# Substitutions in a minibinder against Priestia enoyl-CoA hydratase

The target was enoyl-CoA hydratase from Priestia.

Target sequence: MLGKRVKLGRFIEELSVGETFLKEEKMEDRELLLYLGLTDDANPLYIQHDYTAQTPVKKPIVPSIMLSGMITSTISKHFPGPGSQILSQSLQFIHPVYHYETIEISLKILELNRDSETIKIDVVANKDNRNVIKGEILVRTPYRPKELDEYVFQNF

Starting binder sequence: GRQRRTLIRVARKILRNAEKVDAQMASYARQILGIAKDPSIPLRVVLGLNNIAAQIIESVLRLLGANSRAARRARRYARELKRLVRKFSREQ

Structure prediction before any mutation:
């Protein structure tokens, strides 16, 4: 990137235990296709309508890792934002999420470690006020560069 | 190029017929067409995505048991798209 500055997310010093962030995500066809194309995962549970109609889920479900990706993307984009690194995640996928449904992702900082510059984020995702995902994600916050406001990237 | 233009032609045929059969099929058919038309998506990626979407459309048709003229055409063109994907994937 020539001459463009990248805005970083919040550094460890800017964060507090108890902070929350909410985001809605709607399950759309394009995102499903991109996920399946990326992973080359042709699991009939995700794509075959006639097969799933014969199973307890009745319809194709959204892949669990796709949902995890939407959650980590929210962390990476917004909370704490760019420059953050997912170190670990432990999620339970309590109920299936179906295509065209909307989930609300709720993130809350439970713990903050200034020495390691990490936060533990409580993750809850709900559909129609029912919990469909719960767990925790450990995140390293962005490193502070020498210039506190922005980075400059240069193309050689 | 020529391969991408061919995918677009078949995708349009799928969409035209899917619209007459089922709204969900039409949605996936629109994605097939949009992906094929998007020059920022490399052809190898287009091939993979279109193949998956064609499989989804075929599964909806099997579930519905639809046998109208439009349903038969949508099935035929989805199969054609899958064959083209295989052919063009070998040429990559």
């Amino acid at each position: 990137m020539l001459g463009k500055r990248v805005k970083l997310g919040r550094f460890i010093e800017e964060l507090s235990v108890g902070e929350t962030f909410l985001k809605e995500e709607k399950m759309e066809d394009r995102e499903l296709l991109l996920y399946l194309g990326l992973t080359d995962d042709a699991n009939p549970l995700y794509i075959q309508h006639d097969y799933t109609a014969q199973t307890p889920v009745k319809k194709p479900i959204v892949p669990s890792i796709m949902l995890s990706g939407m959650i980590t993307s929210t962390i990476s984009k917004h909370f704490p934002g760019p420059g953050s690194q997912i170190l670990s995640q432990s999620l339970q996928f309590i109920h299936p999420v179906y295509h065209y449904e909307t989930i609300e992702i709720s993130l809350k900082i439970l713990e903050l470690n200034r020495d390691s510059e990490t936060i533990k984020i409580d993750v809850v995702a709900n559909k129609d006020n029912r919990n469909v995902i719960k767990g925790e994600i450990l995140v390293r916050t962005p490193y502070r560069p020498k210039e506190l406001d922005e980075y400059v990237f240069q193309n050689f | 190029g020529r391969q991408r233009r061919t995918l677009i032609r078949v995708a349009r045929k799928i969409l035209r017929n899917a619209e007459k059969v089922d709204a969900q099929m039409a949605s996936y058919a629109r994605q097939i067409l949009g992906i094929a038309k998007d020059p920022s998506i490399p052809l190898r990626v287009v091939l993979g995505l279109n193949n998956i979407a064609a499989q989804i459309i075929e599964s909806v048709l099997r579930l519905l048991g639809a046998n109208s003229r439009a349903a038969r055409r949508a099935r035929r063109y989805a199969r054609e798209l899958k064959r083209l994907v295989r052919k063009f994937s070998r040429e990559q």

All structures and effects on binding described here were predicted by computation, and none was measured in an experiment.

## I35M

I35M was computed to be neutral relative to the starting design. In the binder's second helix, I35 had only grazed the target's R30 and L33. The longer methionine rested against target R30 and L34, and binder Y28 picked up a contact with target L32. This extra packing brought no predicted benefit, so the starting design remained the current lead.

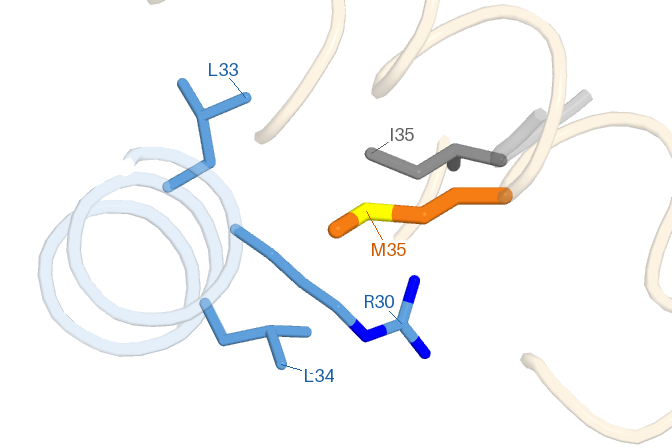
I35M beside target R30, L33 and L34, with the old side chain in gray, the new one in orange and the target's residues in blue. Throughout, dashed lines are the polar contacts of just the one model drawn; the text goes by what most predictions agree on, which may be fewer bonds.

## R62Y

The substitution R62Y, in the binder's third helix, was computed to be unfavorable. Arginine had formed a hydrogen bond to target Q48 and had lain against target D50, making a salt bridge with it. The tyrosine variant could not be placed reliably, so its contacts were unknown. Losing the positive charge opposite D50 was a plausible cause, and R62 was kept.

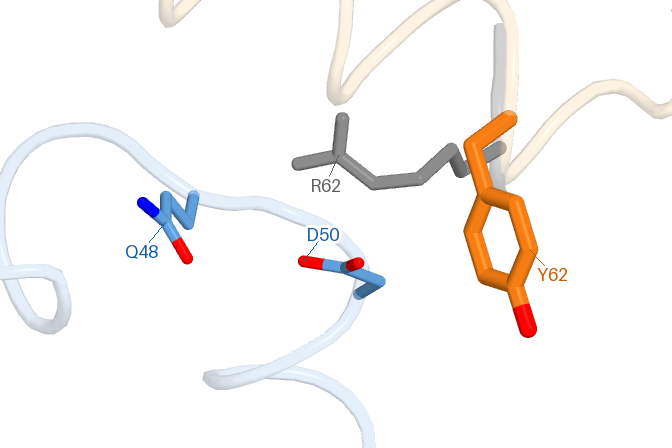
R62Y shown with target Q48 and D50.

## I56M+S89R

Together, I56M+S89R were computed to be favorable, and the variant became the current lead. At position 56 in the third helix, methionine leaned on target I47 as isoleucine had. In the fourth helix, S89 had made no consistent contact, whereas the longer, positively charged arginine formed a salt bridge with target D40. Elsewhere, binder Y28 gained a hydrogen bond to target H49 and left target L33, while binder S59 lost a hydrogen bond to H49. The new charge pair was an appealing explanation, but neither substitution was tried alone, so the gain could not be assigned to either.

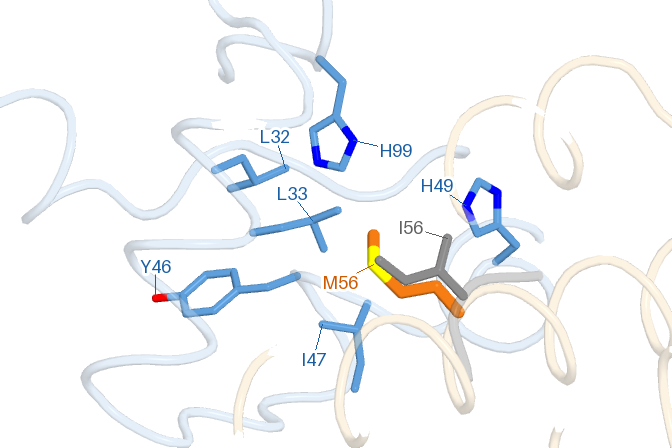
I56M among target L32, L33, Y46, I47, H49 and H99.

## N51W

Against the new lead, N51W was computed to be unfavorable. N51, in the third helix, had made only light contact with target D40, and tryptophan merely brushed target A42. Meanwhile, binder I52 lost its packing against A42, and binder R62 lost its hydrogen bond to target Q48. The bulky ring appeared to disturb existing contacts while adding little of its own. The substitution was dropped.

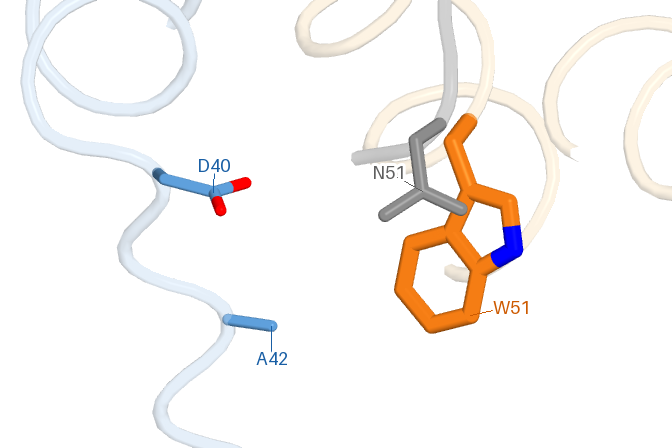
N51W near target D40 and A42.

## Y28R

An unfavorable effect was computed for Y28R, in the second helix. Tyrosine had lain against target D29 and H49 and hydrogen-bonded to the histidine. Arginine instead made a salt bridge with D29, packed against target L33 and hydrogen-bonded to target H99 and Y100. Binder M56 also reached L33.

In exchange, binder S27 lost its hydrogen bond to target D29, binder Q31 came off target L33, and binder L49 came off target L34. The attractive new charge pair apparently did not repay the loss of the tyrosine and these surrounding contacts, and Y28 stayed.

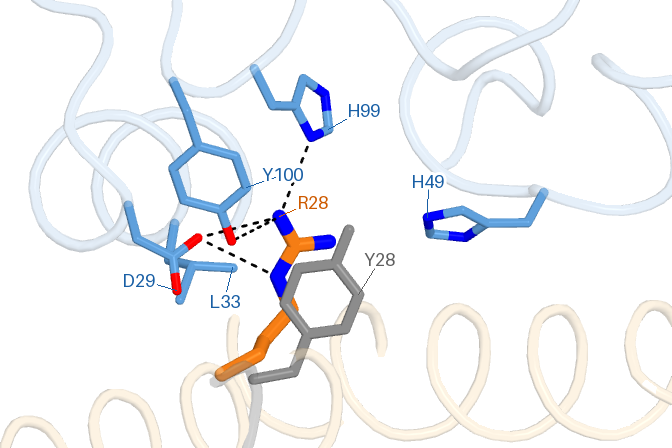
Y28R with target D29, L33, H49, H99 and Y100.

## R44M

R44M was computed to make no appreciable difference. This arginine in the third helix had only skimmed target L38, and methionine found no lasting contact, although binder A53 now packed against target L33. Position 44 seemed too peripheral to matter much, and the current lead was unchanged.

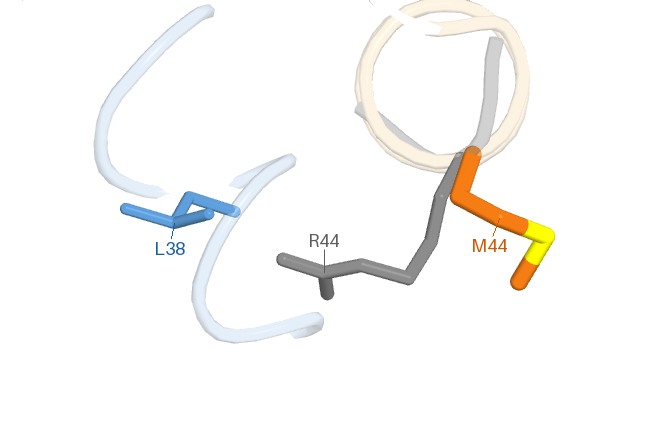
R44M and target L38.

## Q31Y+V60H

The pair Q31Y+V60H was computed to be strongly unfavorable. Q31, in the second helix, had fitted against target D29, R30 and L33, while V60, in the third, had rested on target H49. The prediction gave no dependable placement for either new residue. Both substitutions put larger rings where smaller side chains already met the target, so crowding was possible, but their separate effects were unknown. Neither was carried forward.

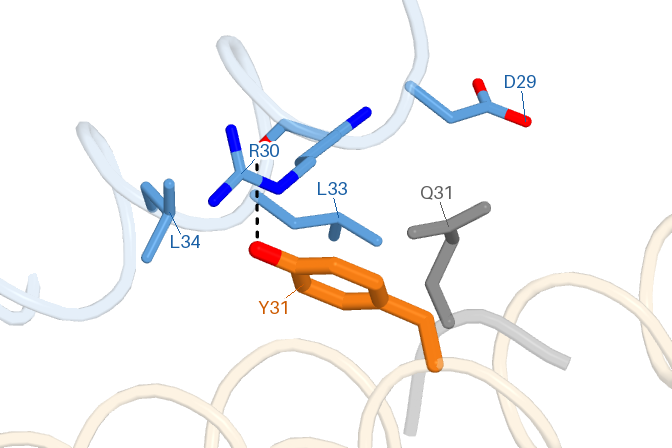
Q31Y alongside target D29, R30, L33 and L34.

## M56S

For M56S, the computed effect was strongly unfavorable. Methionine's packing against target I47 gave way to a hydrogen bond from serine to the backbone of that residue, and binder Y28 regained contact with target L33. A hydroxyl must shed water to enter an interface, and in these rather nonpolar surroundings the new bond may not have covered that cost. M56 was retained.

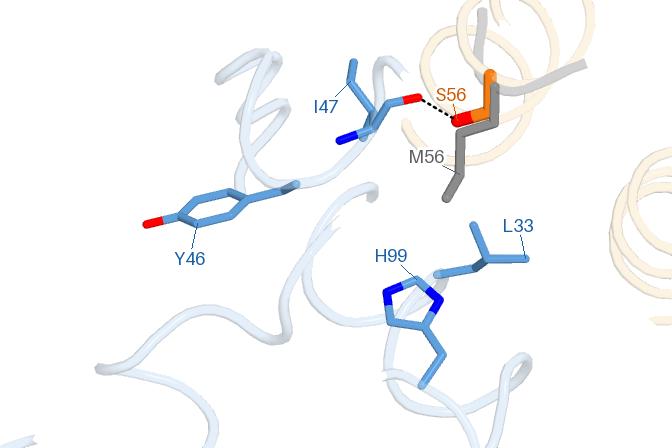
M56S with target L33, Y46, I47 and H99.

## M56A

At the same position, M56A was computed to be neutral. Alanine still packed against target I47, and other contacts shifted. Binder Q31 gained a hydrogen bond to target R30, and binder I52 and A53 settled against target L33. Packing was lost between binder I35 and target L34, binder I52 and target A42, and binder Q55 and target I47.

Tolerance of so small a side chain suggested that serine's penalty had come from polarity more than from size. With no predicted gain, the current lead kept methionine.

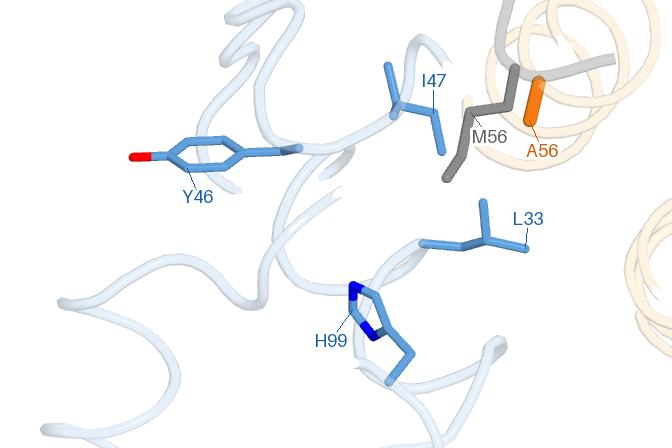
M56A with target L33, Y46, I47 and H99.

## L49Y+L63H

L49Y+L63H, both in the third helix, were computed to be strongly unfavorable. Binder L49 had contacted target L33 and L34, and binder L63 had lain against target D50. Neither replacement could be positioned with confidence, which left no new contacts to interpret. Either leucine site, or both, might have been ill suited to a more polar, rigid ring. The variant was set aside.

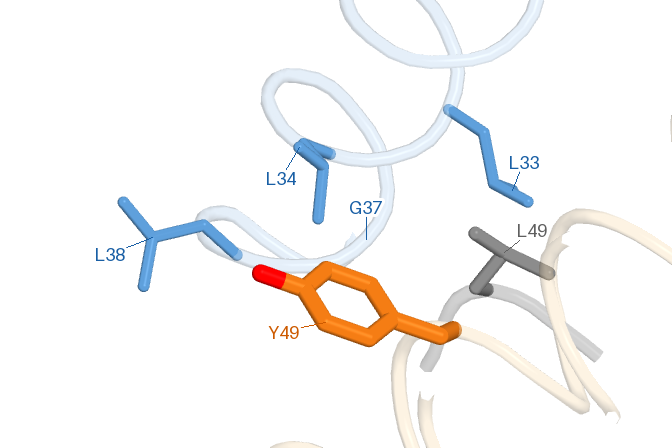
L49Y near target L33, L34, G37 and L38.

## Y28F

Removing the tyrosine hydroxyl through Y28F was computed to be unfavorable. Phenylalanine preserved the ring's packing against target D29 and H49 but could not form the hydrogen bond to H49. With no other contact changing, this pointed to a useful role for that bond, which Y28R had also lacked. Tyrosine remained in the current lead.

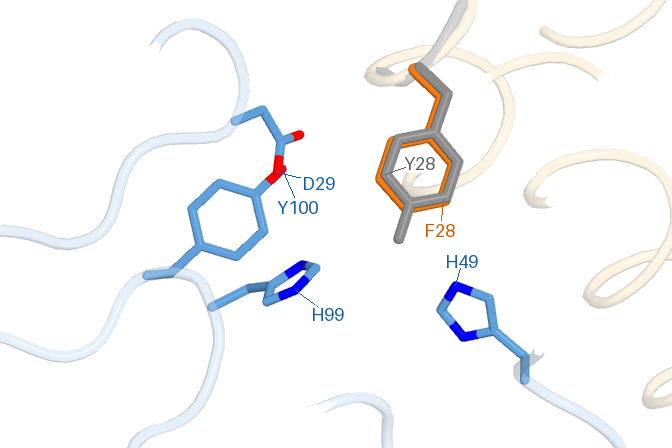
Y28F beside target D29, H49, H99 and Y100.

## Q31W

A strongly unfavorable effect was computed for Q31W. Tryptophan kept glutamine's contacts with target D29 and L33 but lost the one with target R30. Binder Y28 also came away from target D29, binder I35 from target L34, and binder I52 from target A42. These scattered losses suggested that a large ring at position 31 kept the binder from seating properly, a reading also consistent with Q31Y+V60H. Q31 was kept.

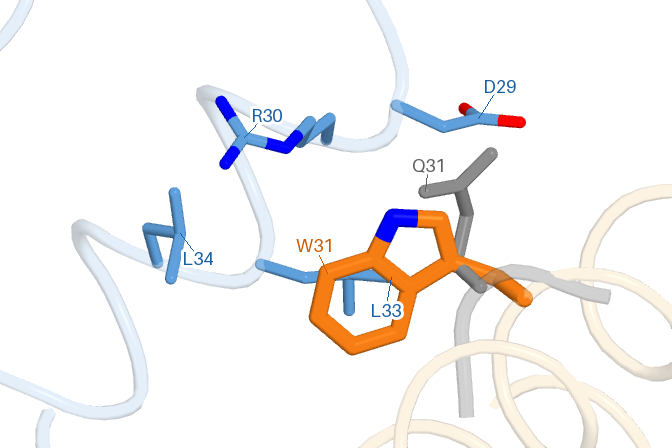
Q31W with target D29, R30, L33 and L34.

## I35V

I35V was computed to be favorable and was carried into the current lead. In the preceding lead, isoleucine had packed against target R30 and L34. Valine, shorter by a carbon, touched them only lightly, while binder A53 gained packing against target L33. The smaller side chain may have let the helices settle more comfortably, in keeping with the lack of benefit from the longer methionine. However, the A53 contact had also appeared in neutral variants, so it could not explain the gain alone.

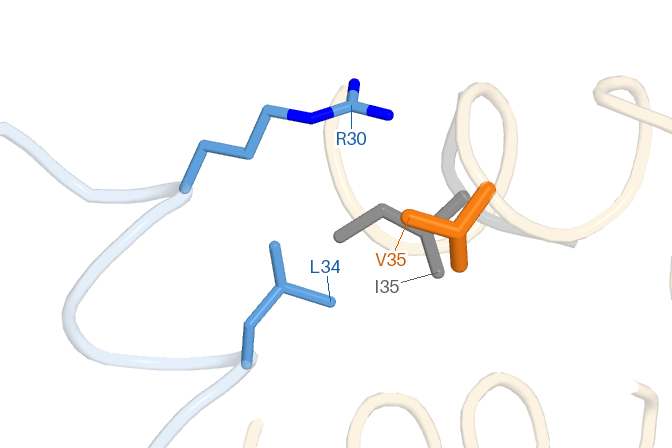
I35V next to target R30 and L34.

## M56L

In the lead now carrying V35, M56L was computed to be strongly unfavorable. Leucine packed against target I47 just as methionine had, so the contacts did not explain the result. Its particular branched shape may have fitted poorly where flexible methionine and small alanine had been accommodated. M56 stayed.

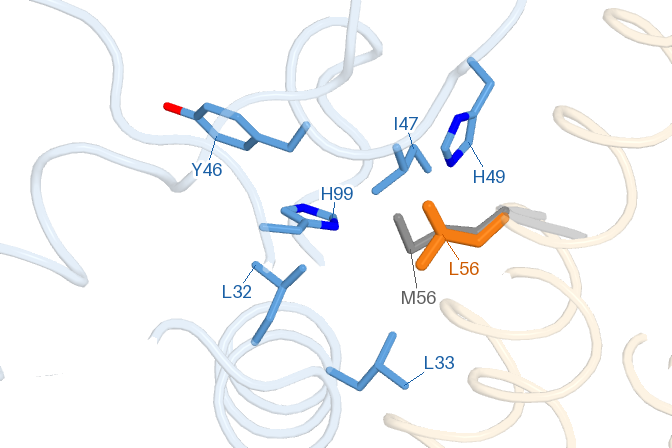
M56L among target L32, L33, Y46, I47, H49 and H99.

## Q55N+R62V

The combination Q55N+R62V, in the third helix, was computed to be unfavorable. Shortening glutamine to asparagine reduced the packing against target I47 to a glancing contact. Valine at position 62 still met target D50 but offered neither the salt bridge to it nor the hydrogen bond to target Q48. The result agreed with R62Y in suggesting a preference for arginine, although Q55N could also have contributed. Both substitutions were dropped.

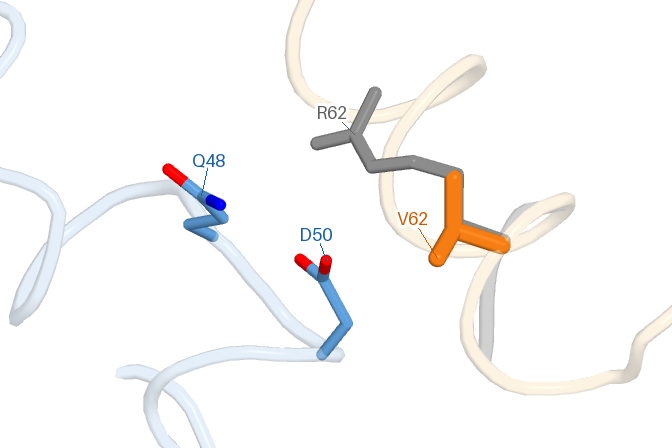
R62V shown with target Q48 and D50.

## L49S

For L49S, the computed effect was favorable, and the variant became the current lead. Leucine had packed against target L33 and L34, whereas serine only brushed those residues and target G37. Packing appeared elsewhere: binder Y28 against target H49, and both V35 and the binder's loop residue I41 against target L34. Less bulk at position 49 may have allowed these residues to approach the target. That reading was compatible with the poor result of L49Y+L63H, and no hydrogen bond suggested a specific role for the serine hydroxyl.

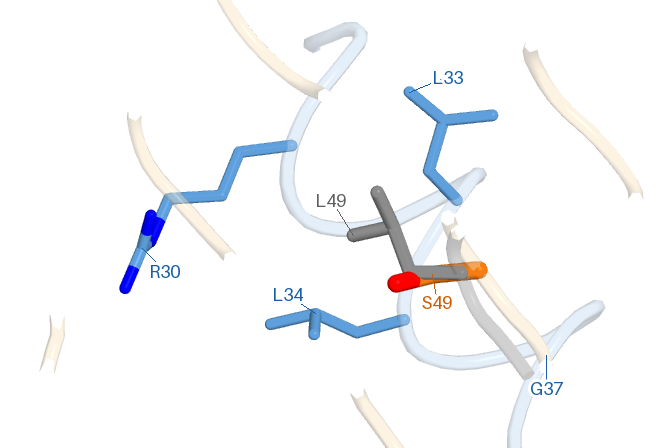
L49S near target R30, L33, L34 and G37.

## I35V+L49S+I56M+S89R

The best design of the series carried I35V+L49S+I56M+S89R. Relative to the starting design, this set was computed to be strongly favorable, and the interface was predicted with confidence.

Final binder sequence: GRQRRTLIRVARKILRNAEKVDAQMASYARQILGVAKDPSIPLRVVLGSNNIAAQMIESVLRLLGANSRAARRARRYARELKRLVRKFRREQ

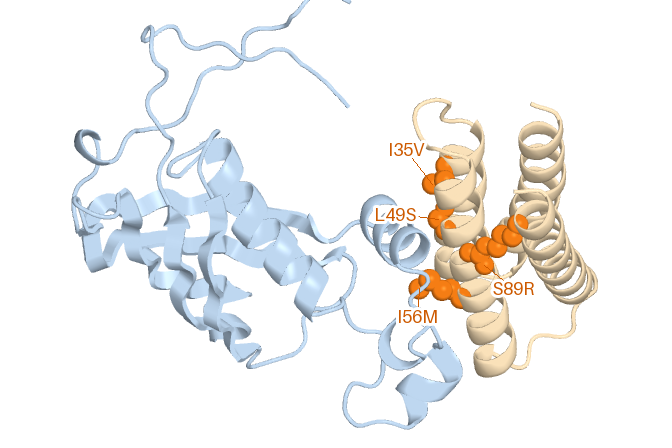
The whole final complex, with the target in pale blue, the binder in pale orange and the side chains that differ from the start as orange spheres.

## What the predictions favored against this target

The modelled interface rested mainly on the binder's second and third helices. In the second, the predictions favored tyrosine at 28, whose ring met target D29 and H49 while its hydroxyl bonded to H49, and glutamine over a large aromatic residue at 31. Binder Q24 and S27 added hydrogen bonds to target Y100 and D29, respectively, though neither was varied.

In the third helix, binder I52, A53, Q55 and M56 covered the nonpolar surface formed by target L33, L36, A42 and I47. Binder S59 bonded to the target backbone at I47 and H49, and binder V60 and L63 packed against that histidine. Position 56 was selective: methionine and alanine fared similarly, while serine and leucine were strongly disfavored.

Around this core, binder R62, R89 and D38 paired with the opposite charges of target D50, D40 and R30, respectively. Both variants lacking R62 fared worse, whereas R89 was introduced only alongside I56M and D38 was never changed.

Facing target L34, the predictions favored small side chains, namely valine at binder position 35 and serine at 49. They argued against tryptophan at 31 or 51, against giving up the Y28 hydroxyl or the arginine at 62, and against adding a new contact at the expense of those already around it.